# Designing a minibinder for a Vibrio phage head-tail connector protein

Our target was a phage head-tail connector protein from Vibrio.

Target sequence: MHFKVINKPDIGEELLPMSEINDHLRIYDPHEEELLAVYRSAAIDFAEQYMNRALGKQTVQATFDKYRERTYLPFGDIQEITRITALNDNDDLIELPISDYRFNAVSNEVHLKHGNAKYKDFIITYVAGSEASETNNAIKVGIMKLIATWYESREDISHGVSVSQVPFNHQYCFNLYRIPAGI

Starting binder: HELYKGLLRAAADALREARDAIEDILYSGISDERVEQNFDSAEFNIQLAAILVQHARAQYRKERRERNQ

Predicted structure:
């Protein structure tokens, strides 16, 4: 099984506004904001991939070749199943009626009625994630720490050598929210 | 000028952290608890570096296109 994000809006300002980054880092130079936006985007993408979770609403497609009675949907948290399509014996695209499937929110599985076993090349389109502004604060802190670490290292040894040479392990900000990719 | 290099520096720093964690396991005679922490650190930083390189490449391609316009 394979999945792909097909519609992902830029959630950077909703999740962690540039004003908050500037205030945290005590930045007064507007020329740094383009760099910080690049760092923010990278940190968000890392956090999503590391946790296997969408941090803002985005459209995802999961694909598989053969009928499965139960399909675990990767890249949580699933909000809704938009549609399911498949190919018939003539390679015609078929949209499955809603009555042919259901989503189990406890197990994050789609259940397909057995009558759909005649189809192939299934595509499940779904919405993952919630409002980015409602992201757990620990995750926001982890993203901020990544940005700050990269920014401080860029300033050079005389400005950016962190007093915290003790490893500050950012992974603790994300580990609690990490979900398995499934089977 | 070249924003993608900032991401590459961050990736290089993550790789250095991963290497240091691995070397601590190999050479420093640390407790089992510290060994597990170093495995966790190495895995985290390798993932971080991989994603940072991907972002740096995308940013490099964007900057190259803008330069060629």

Every structure and outcome here was computed, so the verdicts describe predicted interfaces that no experiment has tested.

## 1. Q47F, I51G and H55T

We began on the binder's second helix, where Q47 lay against target F46 and Y50, I51 against target F46 and Q49, and H55 against target A42 and D45, hydrogen-bonding to the latter.

This candidate ranked worse than the start, which remained our baseline. F47 added target Q49, but G51 made no steady contact, T55 kept only A42, and binder L48 lost target W150. Those losses probably outweighed the gain.

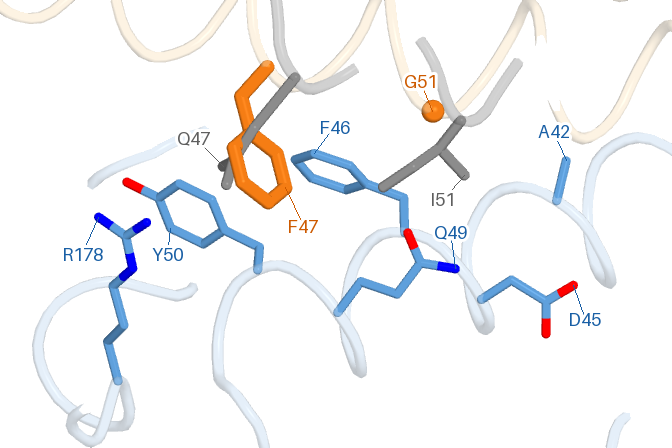
Q47F and I51G near target D45, F46, Q49 and Y50, with old side chains gray, new ones orange and target residues blue. Here and below, any dashes link polar atoms that lie close in one sampled model; the text follows the consensus of the predictions, so the two can differ.

## 2. Q47L and Q54R

Next we returned to Q47, beside target F46 and Y50, and also replaced Q54, which grazed target Q49.

The pair was predicted to improve binding and became the baseline. L47 covered target F46, Q49 and Y50, while R54 only brushed D45 and Q49. Binder I51 also gained target D45, and H55 gained target S41. Leucine plausibly suited the aromatic surface better than polar glutamine, though neither replacement was tested alone.

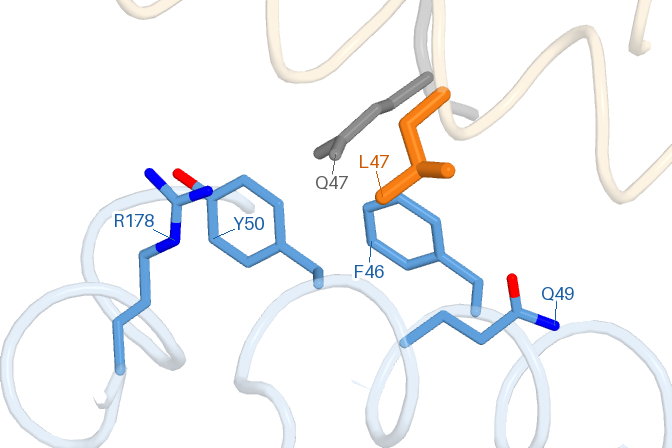
Q47L with target F46, Q49, Y50 and R178.

## 3. D40E and F44L

Earlier along that helix, D40 skimmed target Q171, while F44 nestled among target F46, Y50, H170, Q171 and F174.

The candidate ranked far worse. Although E40 hydrogen-bonded to Q171, L44 no longer reached H170 or F174, suggesting that leucine could not fill the space the ring had occupied.

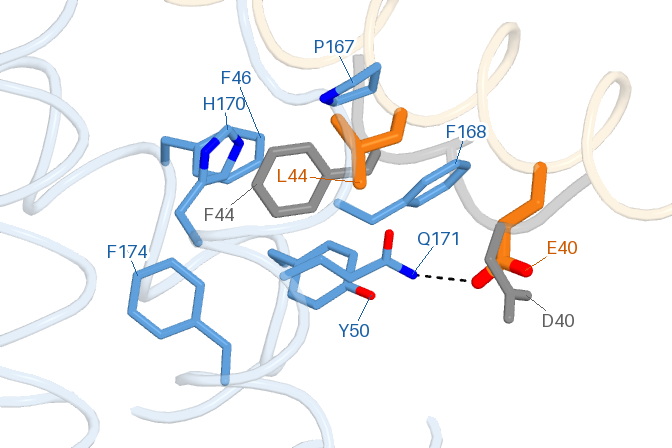
F44L and D40E near target F46, Y50, H170, Q171 and F174.

## 4. G6L and L48D

Here both helices changed. G6, on the first, hardly met target Y39, while L48 rested on target F46 and W150.

These replacements were predicted to impair binding severely, and no reliable bound arrangement emerged. Burying a charge against aromatic rings was a likely cause, although L6 may have contributed.

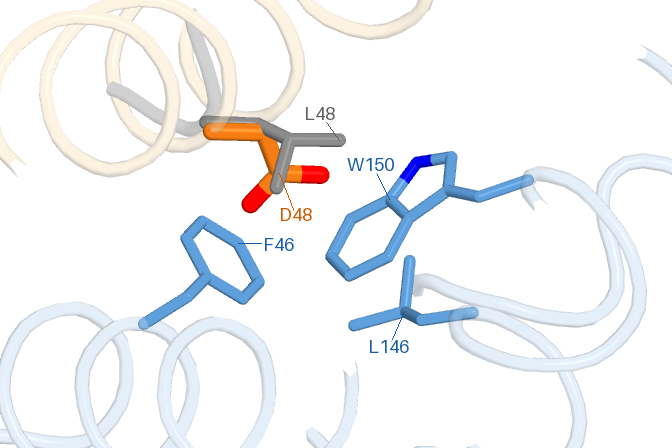
L48D laid onto the baseline's pose, beside target F46, L146 and W150.

## 5. E17L

What about leucine in place of E17, a first-helix residue with no lasting target contact?

The ranking hardly moved, and we kept the baseline. L17 found no steady partner either, so its hydrophobic surface apparently went unused.

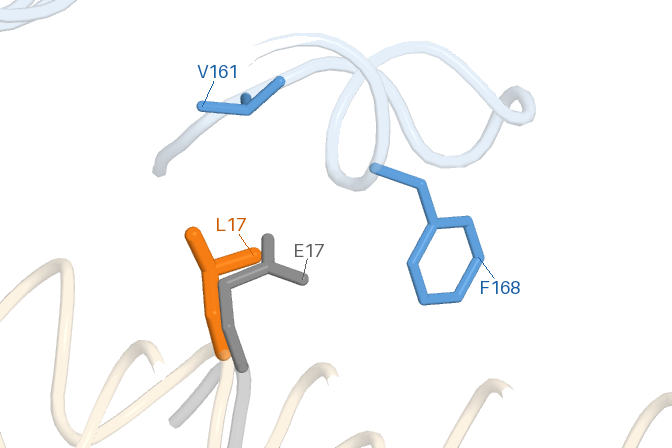
E17L with target V161 and F168.

## 6. L48Y

Now a single replacement put tyrosine where binder L48 had met target F46 and W150.

It ranked far worse, and the binder could not be placed with confidence. This time position 48 alone was responsible, presumably because a bulky ring with a polar hydroxyl fitted poorly there.

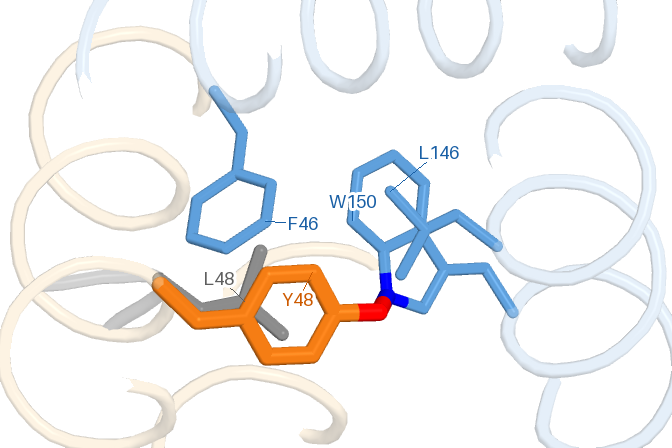
L48Y beside target F46, L146 and W150.

## 7. L7A, D40L and E43D

Binder L7 leaned on target V38 and Y39, D40 lightly touched target Q171, and E43 formed a salt bridge with target R178.

Predicted binding fell sharply, leaving no trustworthy pose. Alanine may have weakened the first helix's hydrophobic packing, and the shorter aspartate may have missed R178, but we could not separate the effects.

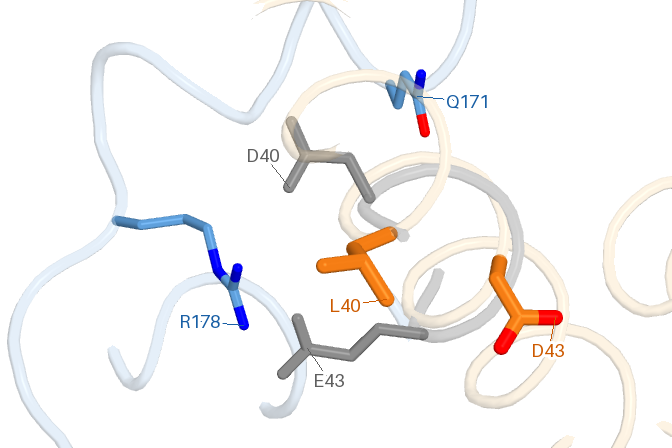
D40L and E43D laid onto the baseline's pose, with target Q171 and R178.

## 8. D13N, D40E and L48I

Binder D13 and D40 had glancing contacts with target S153 and Q171, respectively, and L48 sat against target F46 and W150.

This candidate ranked about level and was not kept. I48 preserved leucine's contacts, N13 grazed target S153 and S164, and E40 hydrogen-bonded to Q171. Binder R9 gained target E155 and D156, and I51 gained target A42. Isoleucine seemed a tolerable match in size and chemistry, and seeing D40E tolerated pointed to F44L as the problem in candidate 3.

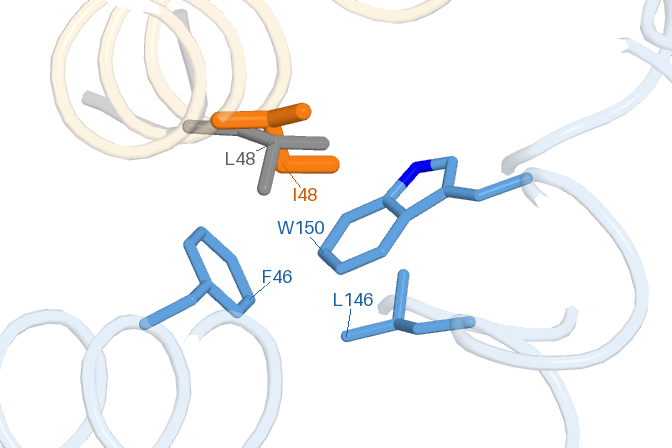
L48I with target F46, L146 and W150.

## 9. D13L, E43M and L48F

Again we replaced D13, at the edge of target S153, and L48, on target F46 and W150, now alongside E43, the partner of target R178.

The result ranked far worse. L13 reached target I157 and F48 added target L146, but M43 held no steady contact. The lost salt bridge, crowding at position 48, or both could have outweighed the new packing.

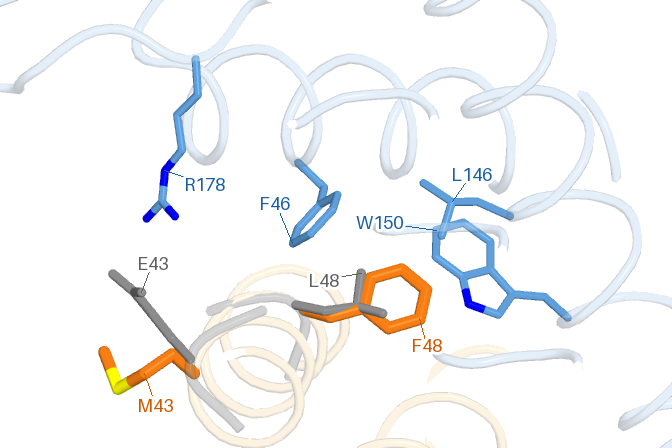
L48F and E43M with target F46, L146, W150 and R178.

## 10. Q37E

Early in the second helix, Q37 made only faint contact with target Y172.

Glutamate left predicted binding essentially unchanged, and the baseline stood. E37 brushed target F168 instead, probably too lightly to matter.

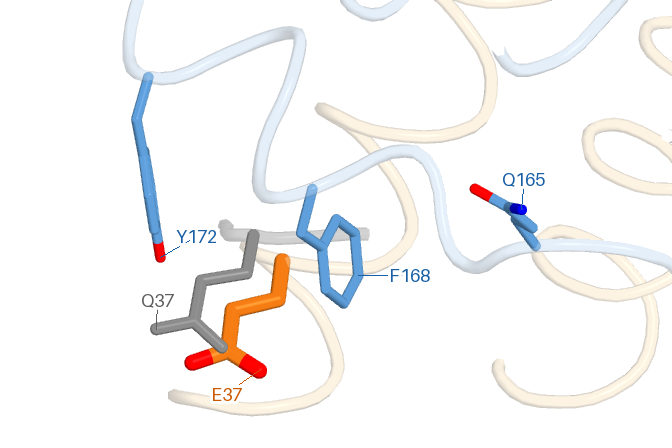
Q37E near target Q165, F168 and Y172.

## 11. H55D

Binder H55 lay across target S41, A42 and D45, with a hydrogen bond to D45.

With aspartate there, the candidate ranked about the same and was set aside. D55 still touched D45, but lost the hydrogen bond and brought like charges together. Elsewhere, binder R9 approached the similarly charged target R154, and Q37 settled against target F168. The contacts did not explain why this cost so little.

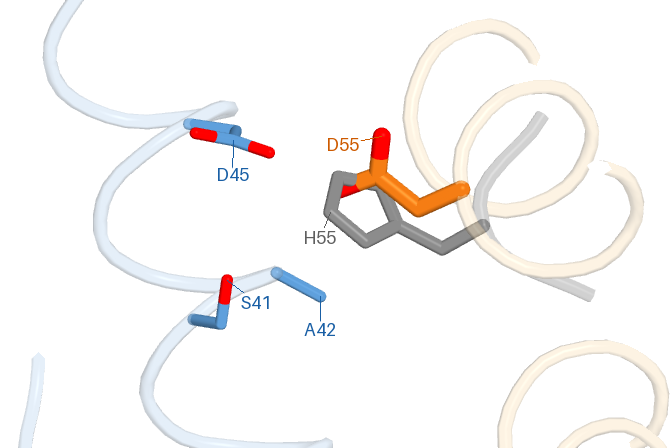
H55D beside target S41, A42 and D45.

## 12. G6P

Back on the first helix, proline replaced G6, which had scarcely reached target Y39.

This ranked better and gave us a new baseline. P6 packed against target L35 and Y39. Proline often disrupts helices, but so near the helix's beginning, its ring probably supplied nonpolar contact at little structural cost.

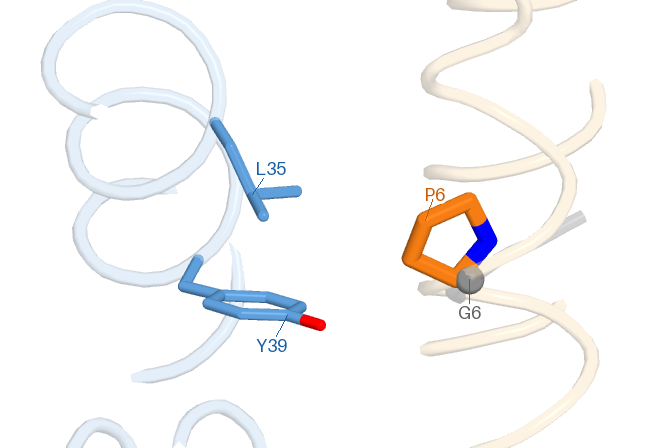
G6P with target L35 and Y39.

## 13. E17F and L52M

In this baseline, binder E17 touched target V166, and L52 rested on target W150.

Together the replacements were predicted to impair binding. F17 added target Q165 and M52 added target A42, but binder P6 lost target Y39. The new side chains may have shifted how the binder sat.

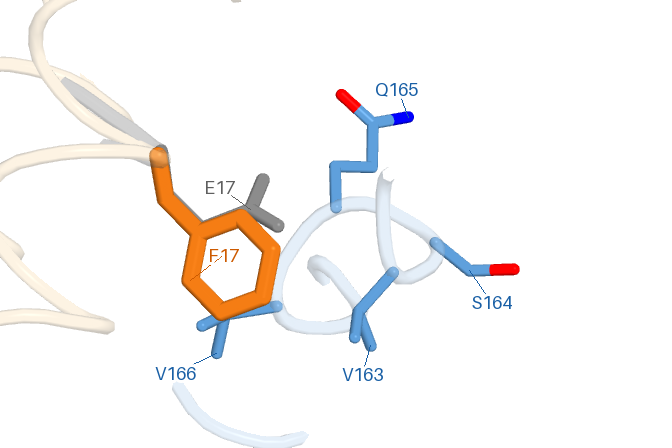
E17F near target V163, S164, Q165 and V166.

## 14. R34Q and S41D

On the binder's second helix, R34 had no stable target contact, and S41 just skirted target Q171.

No real change in ranking followed, so neither was retained. Q34 stayed unengaged, while D41 hydrogen-bonded to Q171, perhaps merely trading a bond with water for one with protein.

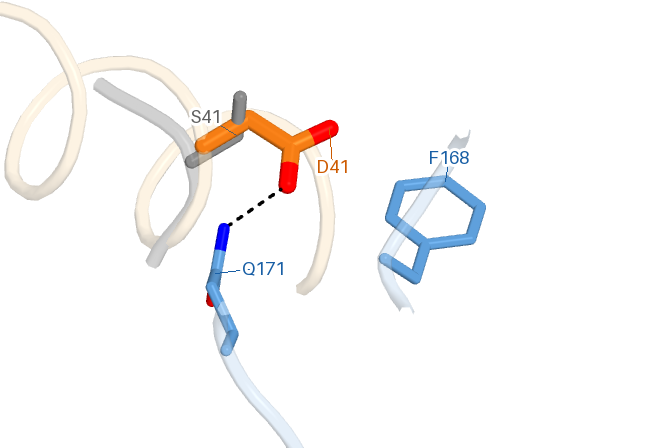
Binder S41D with target F168 and Q171.

## 15. L52V and H55M

Recall that binder L52 met target W150, while H55 spanned target S41, A42 and D45.

This pair ranked worse. V52 retained W150, but M55 lost target S41 and the hydrogen bond to D45. Binder L3, Q37 and L48 gained target V38, F168 and L146, respectively. Since H55D had shed that bond without a clear penalty, the smaller valine or methionine's fit seemed likelier causes.

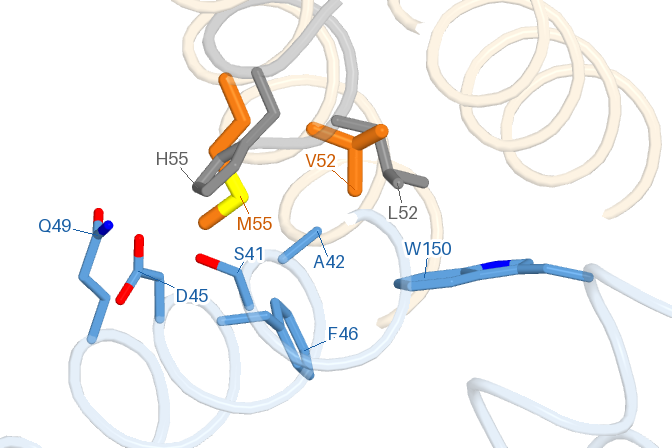
H55M and L52V near target S41, A42, D45 and W150.

## 16. S41D

Binder S41, on the fringe of target Q171, now became aspartate alone.

Predicted binding stayed about level, and the baseline held. D41 again hydrogen-bonded to Q171, but the backbone of binder D40 lost its own bond to that residue, possibly cancelling the gain.

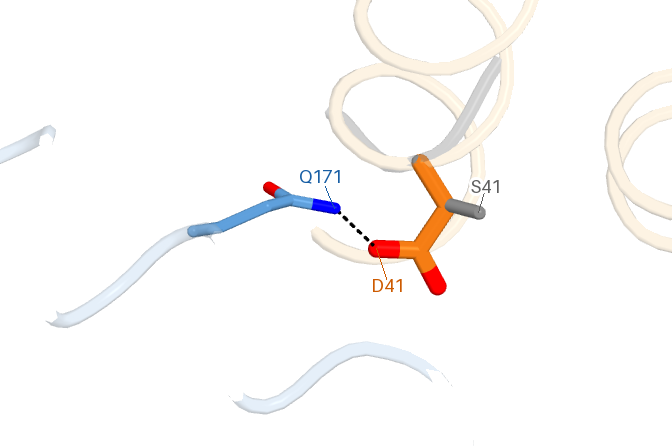
Binder S41D beside target Q171.

## 17. I30V, F39I and R61E

These replacements involved I30, in the binder's loop, and F39 and R61, on its second helix. None had steadily touched the target.

The candidate ranked better and was carried forward. The new residues made no steady target contacts either, so the interface offered no explanation. Changes in the binder's own packing or charge were possibilities.

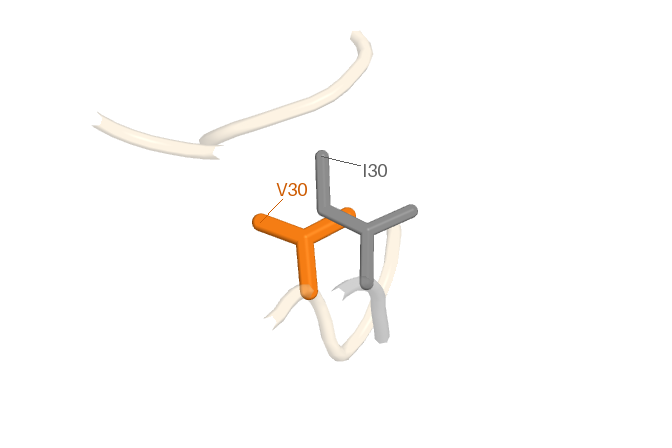
I30V, with no target residue close enough to draw.

## What the predictions favored

Candidate 17 was the best overall and ranked far better than the start, with a confidently predicted interface. It carried G6P, I30V, F39I, Q47L, Q54R and R61E.

Final binder: HELYKPLLRAAADALREARDAIEDILYSGVSDERVEQNIDSAEFNILLAAILVRHARAQYEKERRERNQ

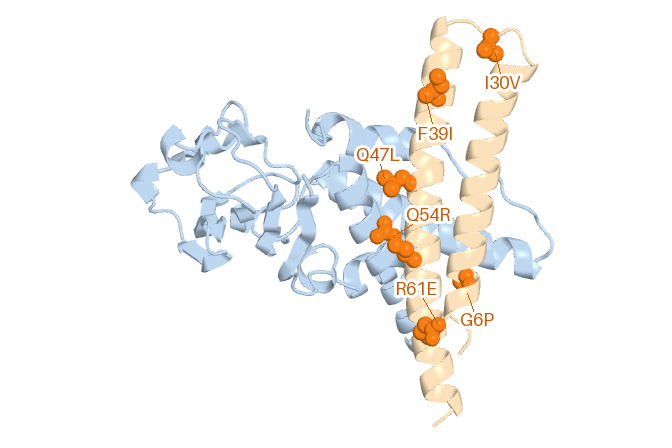
The final complex, with the target pale blue, the binder pale orange and side chains that differ from the start as orange spheres.

So what did this target want? The predictions favored a hydrophobic second helix over target F46, Y50 and W150: phenylalanine at binder position 44, leucine at 47 and 52, leucine or isoleucine at 48, and isoleucine at 51. On the first helix, nonpolar L3, P6 and L7 covered target L35, V38 and Y39, while A10 met target W150.

Around that core, binder E43 paired with target R178 and H55 hydrogen-bonded to target D45, although aspartate was tolerated at 55. New hydrogen bonds to target Q171 brought no evident benefit.

The clearest thing to avoid was tyrosine at binder position 48. Combined replacements also argued, less directly, against aspartate or phenylalanine there, against shrinking L7, F44, I51 or L52, and against giving up E43's salt bridge.